The target was a bacterial winged helix-turn-helix domain-containing protein.

Target sequence: MSIPKHDQIRVPALSLLADRGQLKLREFEQPLAKYFGLSDSEVQEEYDSGNGKIFYDRISWALSYMNMAGLLNKPKWGVYEINELGKERLKAPEVLNQFIAAQFTEQQVTWFNKPDSPVKRK

Starting nanobody, numbered sequentially along the chain: EVQLVESGGGLVQPGGSLRLSCAASGYDLSLYKMGWYRQAPGKGREFVAAIGAFGSTNYADSVKGRFTISRDNSKNTVYLQMNSLRAEDTAVYYCAAARSAYSPFSYWGQGTQVTVSS

Modelled complex:
């Protein structure tokens, strides 16, 4: 079994916000781990560099992409909620990634999709 | 296509209990909003309960404290536990699904009869 990539996390994460309202980043991990059927070892798995947990980091990327695409509010630091555009996009979840991709330039998409980004590894 | 199949209906005395089940065939409903509606003879279809993808619940006032909606995503199944049943709970109970939390209920089962009488 493999840890889901950030674009696989987006719909479940948005659905979790729809269900529970405001959440801190750390509050996404357990409900999403259960949704994806991840074992405890998969949730705790770190990058080869030792710089953080893969699943937690990918959740952070999923939230960052949705926030940059205008689907979330951040009412205070570290807290996320779905906004009206996010609610509208969640009506057609199968095309959510296509909508998000359309919000970025080609250069932005290439940079964010780089494996092993030095910025995230620090 | 989403197909929903209700089971667990029947005849029960007032004050009794029943547990309804709704199983989806061929589709994973883990991110769907699920619900129960009921329709008594000669009346319109009435909301009973709903449950979100991650467990939030909402109930009609007439059933609060007596009915409990739950879901088991590993079995792709939604339940309605009905306790302290009354004659006015007699109806056909329908399972319903919505594509997401903000979509209308657009998938419906065929219904299961619940009859509460002495």
């Amino acid at each position: 079994m493999s840890i889901p990539k950030h674009d696989q996390i987006r719909v479940p994460a948005l659905s979790l916000l729809a269900d529970r309202g405001q959440l801190k980043l750390r509050e996404f991990e357990q409900p999403l781990a259960k949704y994806f059927g991840l074992s405890d070892s998969e949730v705790q798995e770190e990058y080869d560099s030792g710089n953080g947990k893969i699943f937690y980091d990918r959740i952070s990327w999923a939230l960052s992409y949705m926030n940059m695409a205008g689907l979330l509010n951040k009412p205070k630091w570290g807290v996320y909620e779905i906004n009206e555009l996010g609610k509208e996009r969640l009506k057609a979840p199968e095309v959510l990634n296509q909508f998000i991709a359309a919000q970025f330039t080609e250069q932005q998409v290439t940079w964010f999709n780089k494996p092993d980004s030095p910025v995230k590894r620090k | 296509e989403v197909q929903l199949v209700e089971s667990g209906g029947g005849l029960v005395q007032p004050g009794g209990s029943l547990r309804l089940s709704c199983a989806a065939s061929g589709y994973d409903l883990s991110l769907y909003k699920m619900g129960w509606y009921r329709q008594a003879p000669g009346k319109g279809r009435e909301f009973v309960a709903a449950i979100g993808a991650f467990g939030s619940t909402n109930y009609a006032d007439s059933v609060k404290g007596r009915f409990t909606i739950s879901r088991d995503n590993s079995k792709n199944t939604v339940y309605l536990q009905m306790n302290s049943l009354r004659a006015e709970d007699t109806a056909v109970y329908y399972c319903a699904a919505a594509r997401s939390a903000y979509s209308p209920f657009s998938y419906w089962g065929q219904g299961t009869q619940v009859t509460v009488s002495s």

All structures and outcomes here are a structural model's predictions, plausible but never verified by measurement.

Design 1 combined S30F, F54M, R99I and S103E, which were likely very detrimental to binding relative to the baseline, the starting nanobody. No reliable pose emerged. In the baseline, binder S30 lay against target Y35, and binder F54 rested on target S15, L16, D19 and P31. Binder R99 formed a salt bridge with target E94, while binder S103 only grazed target K91. Losing both the aromatic ring and the salt bridge could explain the result, but no single edit could be blamed.

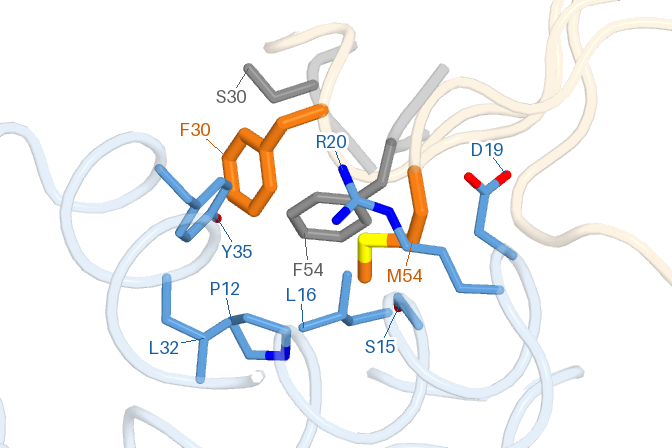
F54M and S30F laid onto the baseline pose near target S15, L16, D19 and Y35, with old side chains gray, new ones orange and target residues blue. These views use one predicted model apiece and draw its polar contacts as dashes; the text goes by what most predictions agree on, which may be fewer bonds.

Design 2 carried D28T, Y32F, P104E and S106D, and predicted binding was stronger. None of these positions touched the target consistently, before or after. Elsewhere, binder R99 gained a hydrogen bond to the backbone of target K91, and binder Y102 reached target I82. The edits may have acted indirectly by shaping the CDR1 and CDR3 loops. All four were carried forward as the new baseline.

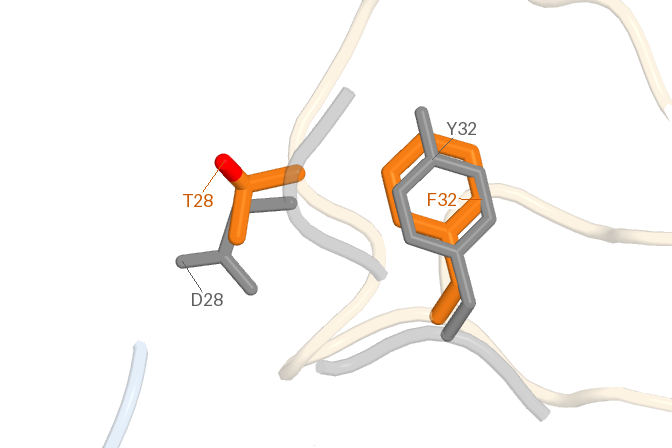
D28T and Y32F, with no target residue close enough to draw.

Design 3, with S30Y, G55D, Y102H and S103N, was predicted to be a far worse binder than the baseline and had no dependable pose. Binder Y102 had lain against target A18, I82, K87, L90 and K91, a surface that the smaller, more polar histidine might cover poorly. G55D put an acid where the binder's backbone had hydrogen-bonded to the acidic target D19. The edits also replaced binder S103, which now bonded to the backbone of target K91, and binder S30, which brushed target Y35.

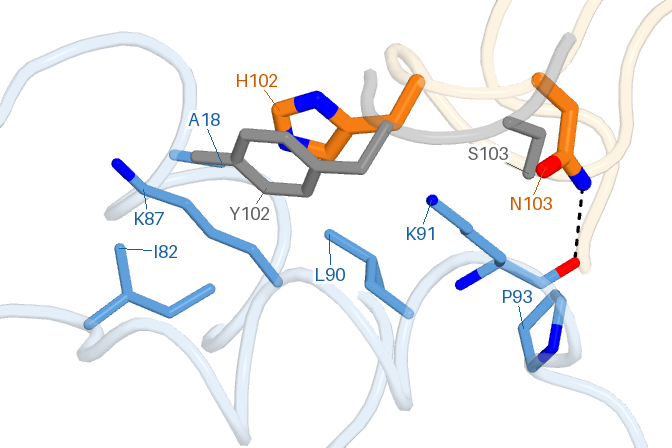
Y102H and S103N beside target A18, I82, K87, L90 and K91.

Design 4 paired L31F with R99G, which greatly impaired modelled binding and left the pose uncertain. Binder L31 had fitted against target P12 and Y35, where phenylalanine may have been too bulky. Glycine at binder position 99 had no side chain to lie on target P93 or pair with target E94. Either change could have been responsible.

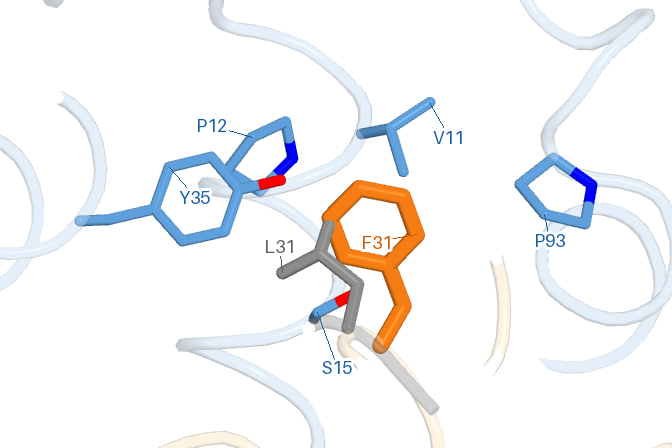
L31F near target V11, P12, S15 and Y35.

Design 5 introduced G55R and Y102R, and the modelled complex appeared much less stable than the baseline, with no trustworthy placement of the binder. Arginine at binder position 102 replaced a ring that had packed against target K87 and K91, so it may have brought like charges together. At binder position 55, a long side chain may have disturbed the backbone hydrogen bond to target D19.

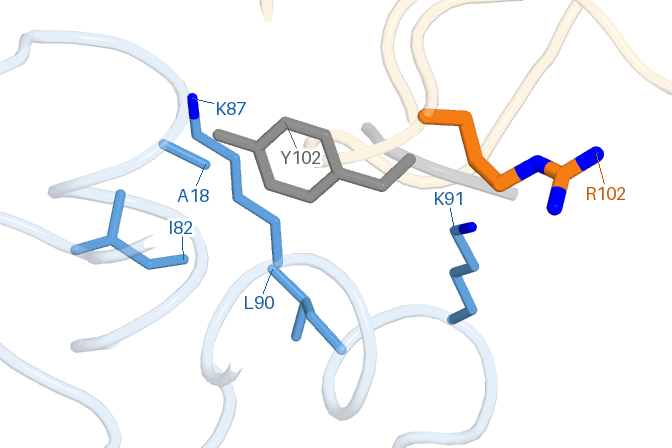
Y102R beside target A18, I82, K87, L90 and K91.

Design 6 made the single edit A101L, which was likely neutral for binding. The binder's alanine had only skimmed target A18, whereas leucine packed against it, and the backbone of binder F54 picked up a hydrogen bond to target R20. However, binder R99 lost its bond to the target K91 backbone, and binder Y102 lost touch with target I82. Gains and losses seemed to cancel, and the edit was not kept.

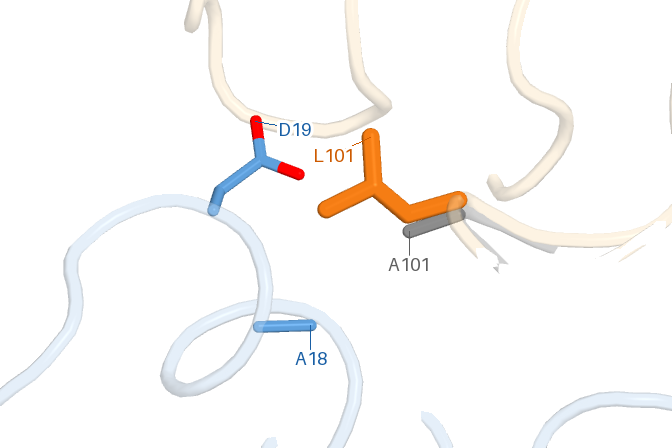
A101L next to target A18 and D19.

Design 7 carried L31G, F54K, S100G and Y102Q, and predicted binding was far weaker. No convincing pose was found. The edits removed binder L31 from target P12 and Y35, put a charge in place of the binder F54 ring near target L16, and took the binder Y102 ring away from target L90. Binder S100 had also packed against target L90 and hydrogen-bonded to its backbone. So much nonpolar contact was removed together that the result said little about any one position.

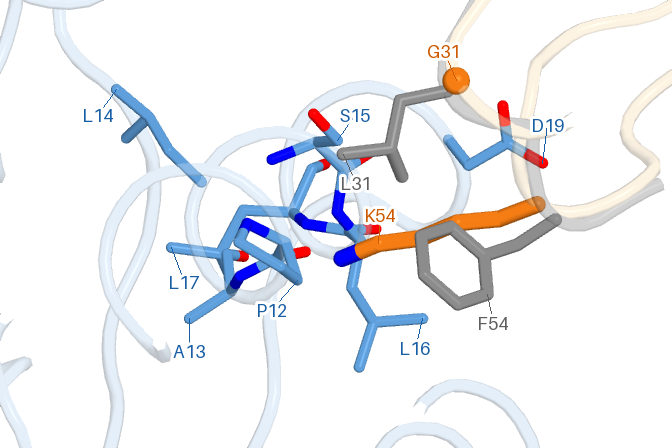
F54K and L31G laid onto the baseline pose near target P12, S15, L16 and D19.

Design 8, the S56R variant, was predicted to be a better binder than the baseline. The binder's serine had hydrogen-bonded to target D19 through both its side chain and its backbone. Arginine kept the backbone bond and the packing on D19, but its longer side chain bonded to the backbone of target A18 instead. That new bond, perhaps helped by positive charge near an aspartate, apparently outweighed the lost serine bond and the loss of contact between binder Y102 and target I82. S56R joined the baseline.

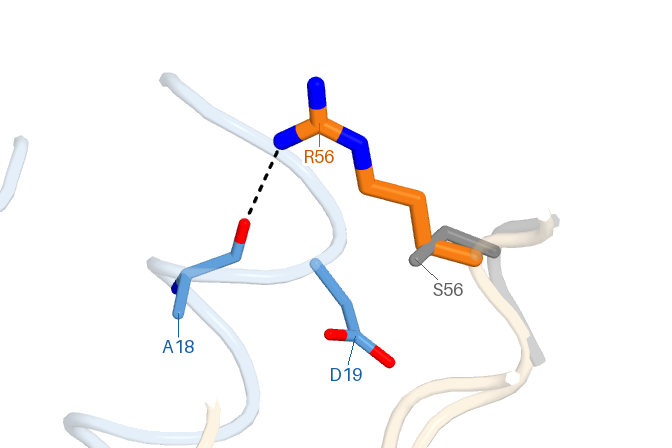
S56R beside target A18 and D19.

Design 9 paired G55K with R99S, which impaired modelled binding. Binder K55 preserved the backbone hydrogen bond to target D19, so glycine was not essential for that bond, but the new charge sat close to target K34. Binder S99 made only glancing contact with target K91 and P93, and the salt bridge to target E94 was gone. Added repulsion and lost attraction were both plausible causes. The baseline stayed unchanged.

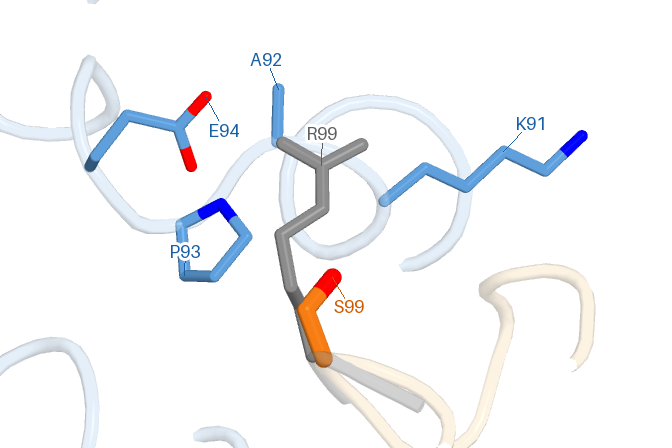
R99S near target K91, A92, P93 and E94.

Design 10 carried F54Y and Y102L, and the modelled complex appeared far less stable than the baseline, with no well-defined pose. Tyrosine added a hydroxyl to the binder ring that had sat among target S15, L16, D19, P31 and Y35, possibly without room or a bonding partner for it. Leucine at binder position 102 stayed hydrophobic but lacked the flat face and reach that had spanned target A18, K87, L90 and K91. The two effects could not be separated.

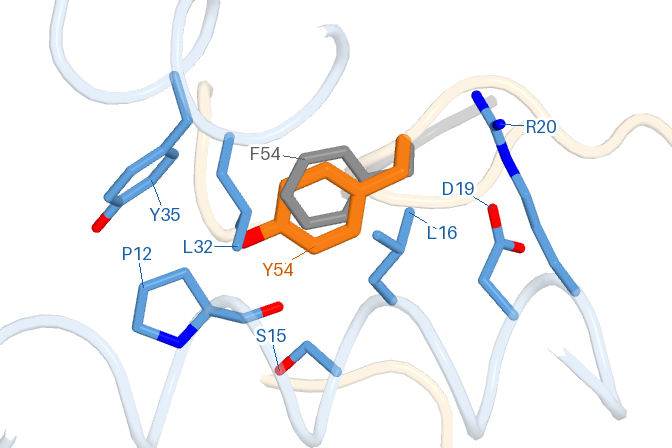
F54Y among target P12, S15, L16, D19, L32 and Y35.

Design 11 combined F54L and Y102F, which were likely very detrimental to binding relative to the baseline. Again the binder could not be placed reliably. Both edits were conservative: binder position 54 remained hydrophobic beside target L16 and P31, and position 102 lost only its hydroxyl beside target K87, L90 and K91. At least one of these sites therefore seemed to need more than general hydrophobicity.

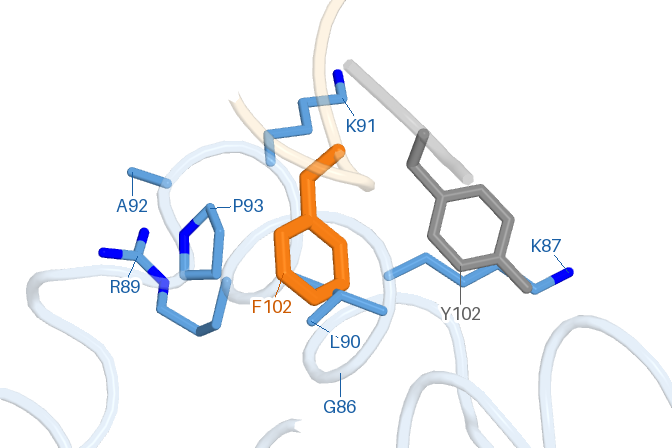
Y102F laid onto the baseline pose near target K87, L90 and K91.

Design 12 carried T28D and M34R, and predicted binding was stronger. T28D restored the binder's original aspartate, showing that threonine there was not required for a good design. Neither position made lasting contact with the target before or after, so the contacts did not explain the gain. Both edits entered the baseline.

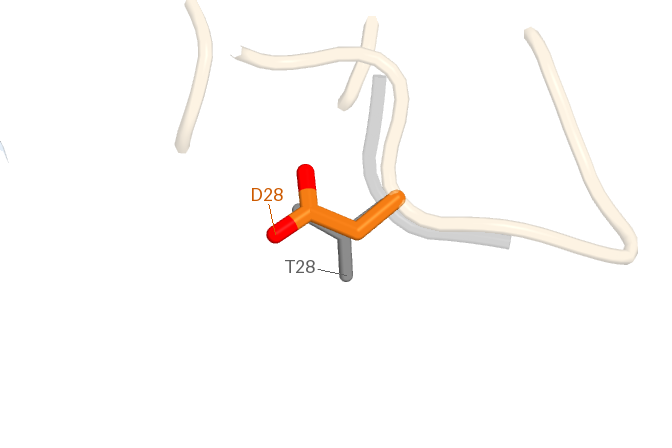
T28D, with no target residue near enough to draw.

Design 13, with S30K, L31M, F54G and S100N, was predicted to be a much worse binder than the baseline and gave no credible pose. By now binder F54 touched target P12, S15, L16, D19, P31, L32 and Y35, and glycine would have left that patch bare. Binder L31 on target V11, P12 and Y35, binder S30 on target Y35 and binder S100 on target L90 were replaced as well. Loss of the ring was a natural suspect, though it was not isolated.

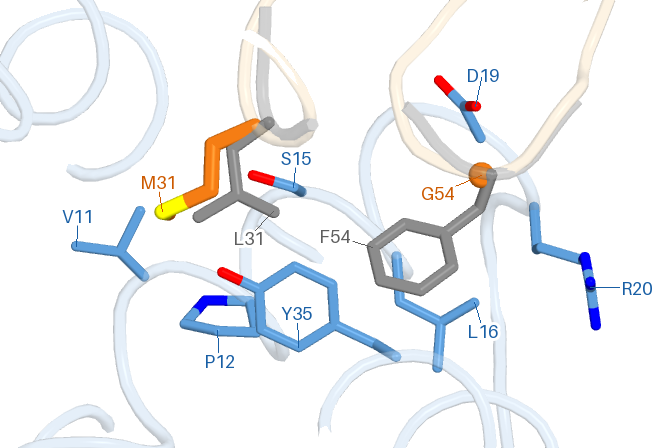
F54G and L31M laid onto the baseline pose near target V11, P12, S15, L16 and Y35.

Design 14 made F54L alone, which severely impaired modelled binding. Where the binder's phenylalanine had covered target P12, L16, P31, L32 and their neighbours, leucine yielded no reliable pose. The smaller, branched side chain probably could not match the ring's fit. This edit might also have sufficed to explain design 11, leaving the effect of Y102F unresolved.

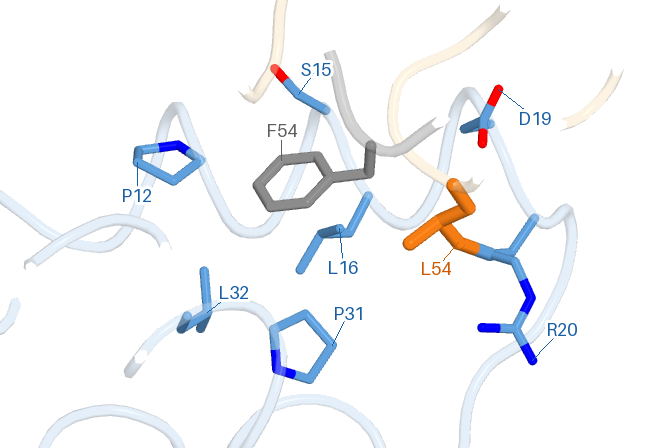
F54L among target P12, S15, L16, D19, P31 and L32.

Design 15 carried only R99D, and the modelled complex appeared far less stable than the baseline. The binder's aspartate still packed against target P93, but the salt bridge with target E94 gave way to two negative charges close together. Since the packing survived, charge was the likely cause, consistent with the poorer results of every design that had removed this arginine.

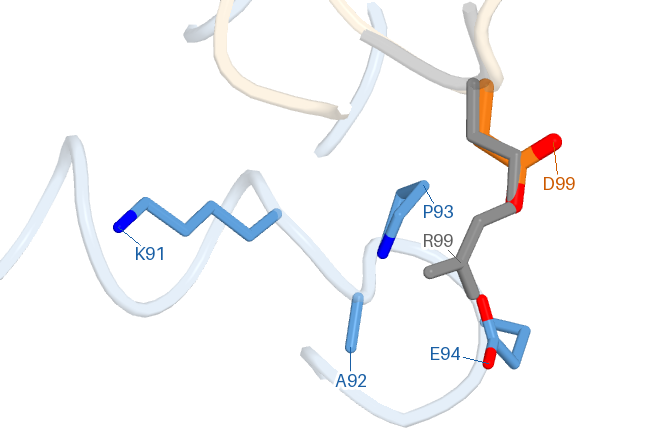
R99D near target K91, P93 and E94.

Design 16 made the edit S103W, which was likely very detrimental to binding. The binder's serine had hydrogen-bonded to the backbone of target K91, while tryptophan found no lasting contact. Hydrogen bonds from binder A53, R56 and S100 to target D19, A18 and L90, respectively, also disappeared. In exchange, the binder F54 backbone bonded to target R20 and binder A101 packed on target K87. The bulky ring seemed to have shifted the binder, affecting CDR2 as well as CDR3.

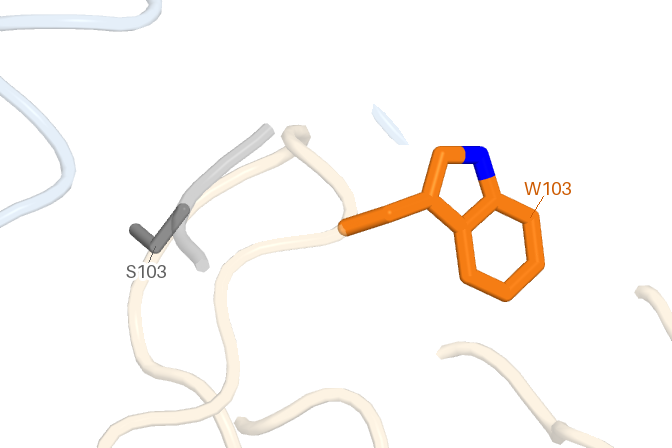
S103W with the old binder laid onto the new pose and no target residue close enough to draw.

Design 17 paired L31E with S103T, and predicted binding was far weaker. Binder L31 had packed on target V11, P12 and Y35, but glutamate only grazed target V11, S15 and Y35, as might be expected of a charge on a mostly nonpolar surface. Binder T103 touched target K91 without making the serine's hydrogen bond to its backbone. Either loss could have contributed.

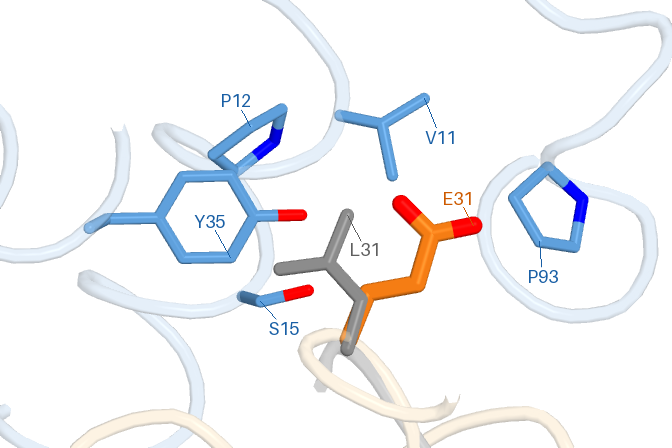
L31E near target V11, P12, S15 and Y35.

The best overall was design 12, which differed from the start by Y32F, M34R, S56R, P104E and S106D. It was predicted to bind far better than the starting nanobody, and its interface was modelled with confidence.

Final sequence: EVQLVESGGGLVQPGGSLRLSCAASGYDLSLFKRGWYRQAPGKGREFVAAIGAFGRTNYADSVKGRFTISRDNSKNTVYLQMNSLRAEDTAVYYCAAARSAYSEFDYWGQGTQVTVSS

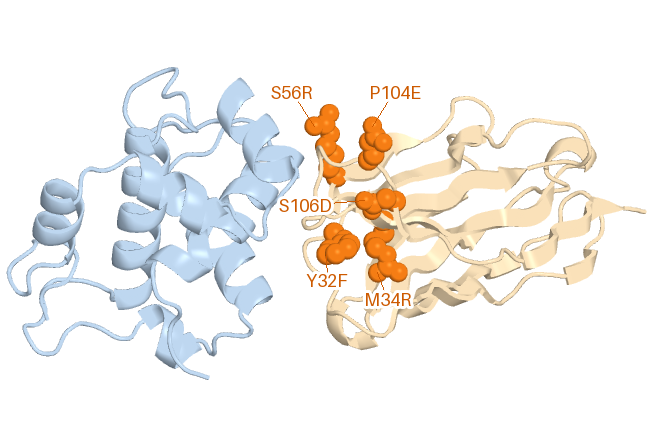
The final complex, with the target pale blue, the binder pale orange and side chains that differ from the start as orange spheres.

The predictions favored a binder that covered the target's largely nonpolar helical patch with phenylalanine at position 54, against target P12, L16, P31, L32 and Y35. Leucine at binder position 31 and serine at 30 extended that cover around target Y35. Target D19 took hydrogen bonds from the binder backbone at positions 53 to 56, and arginine at 56 was preferred to serine, reaching the backbone of target A18. In CDR3, the predictions favored arginine at 99 opposite target E94, small serines at 100 and 103 bonding to the backbones of target L90 and K91, and tyrosine at 102 across target A18, K87, L90 and K91.

The clearest things to avoid, each tested alone, were leucine at binder position 54, aspartate at 99 and tryptophan at 103. Replacing binder S30, L31, G55, S100 or Y102 was also disfavored, though only in combination with other edits. Extra bulk at binder position 101 brought no predicted gain, while the other improvements came from grouped edits at positions that did not steadily touch the target.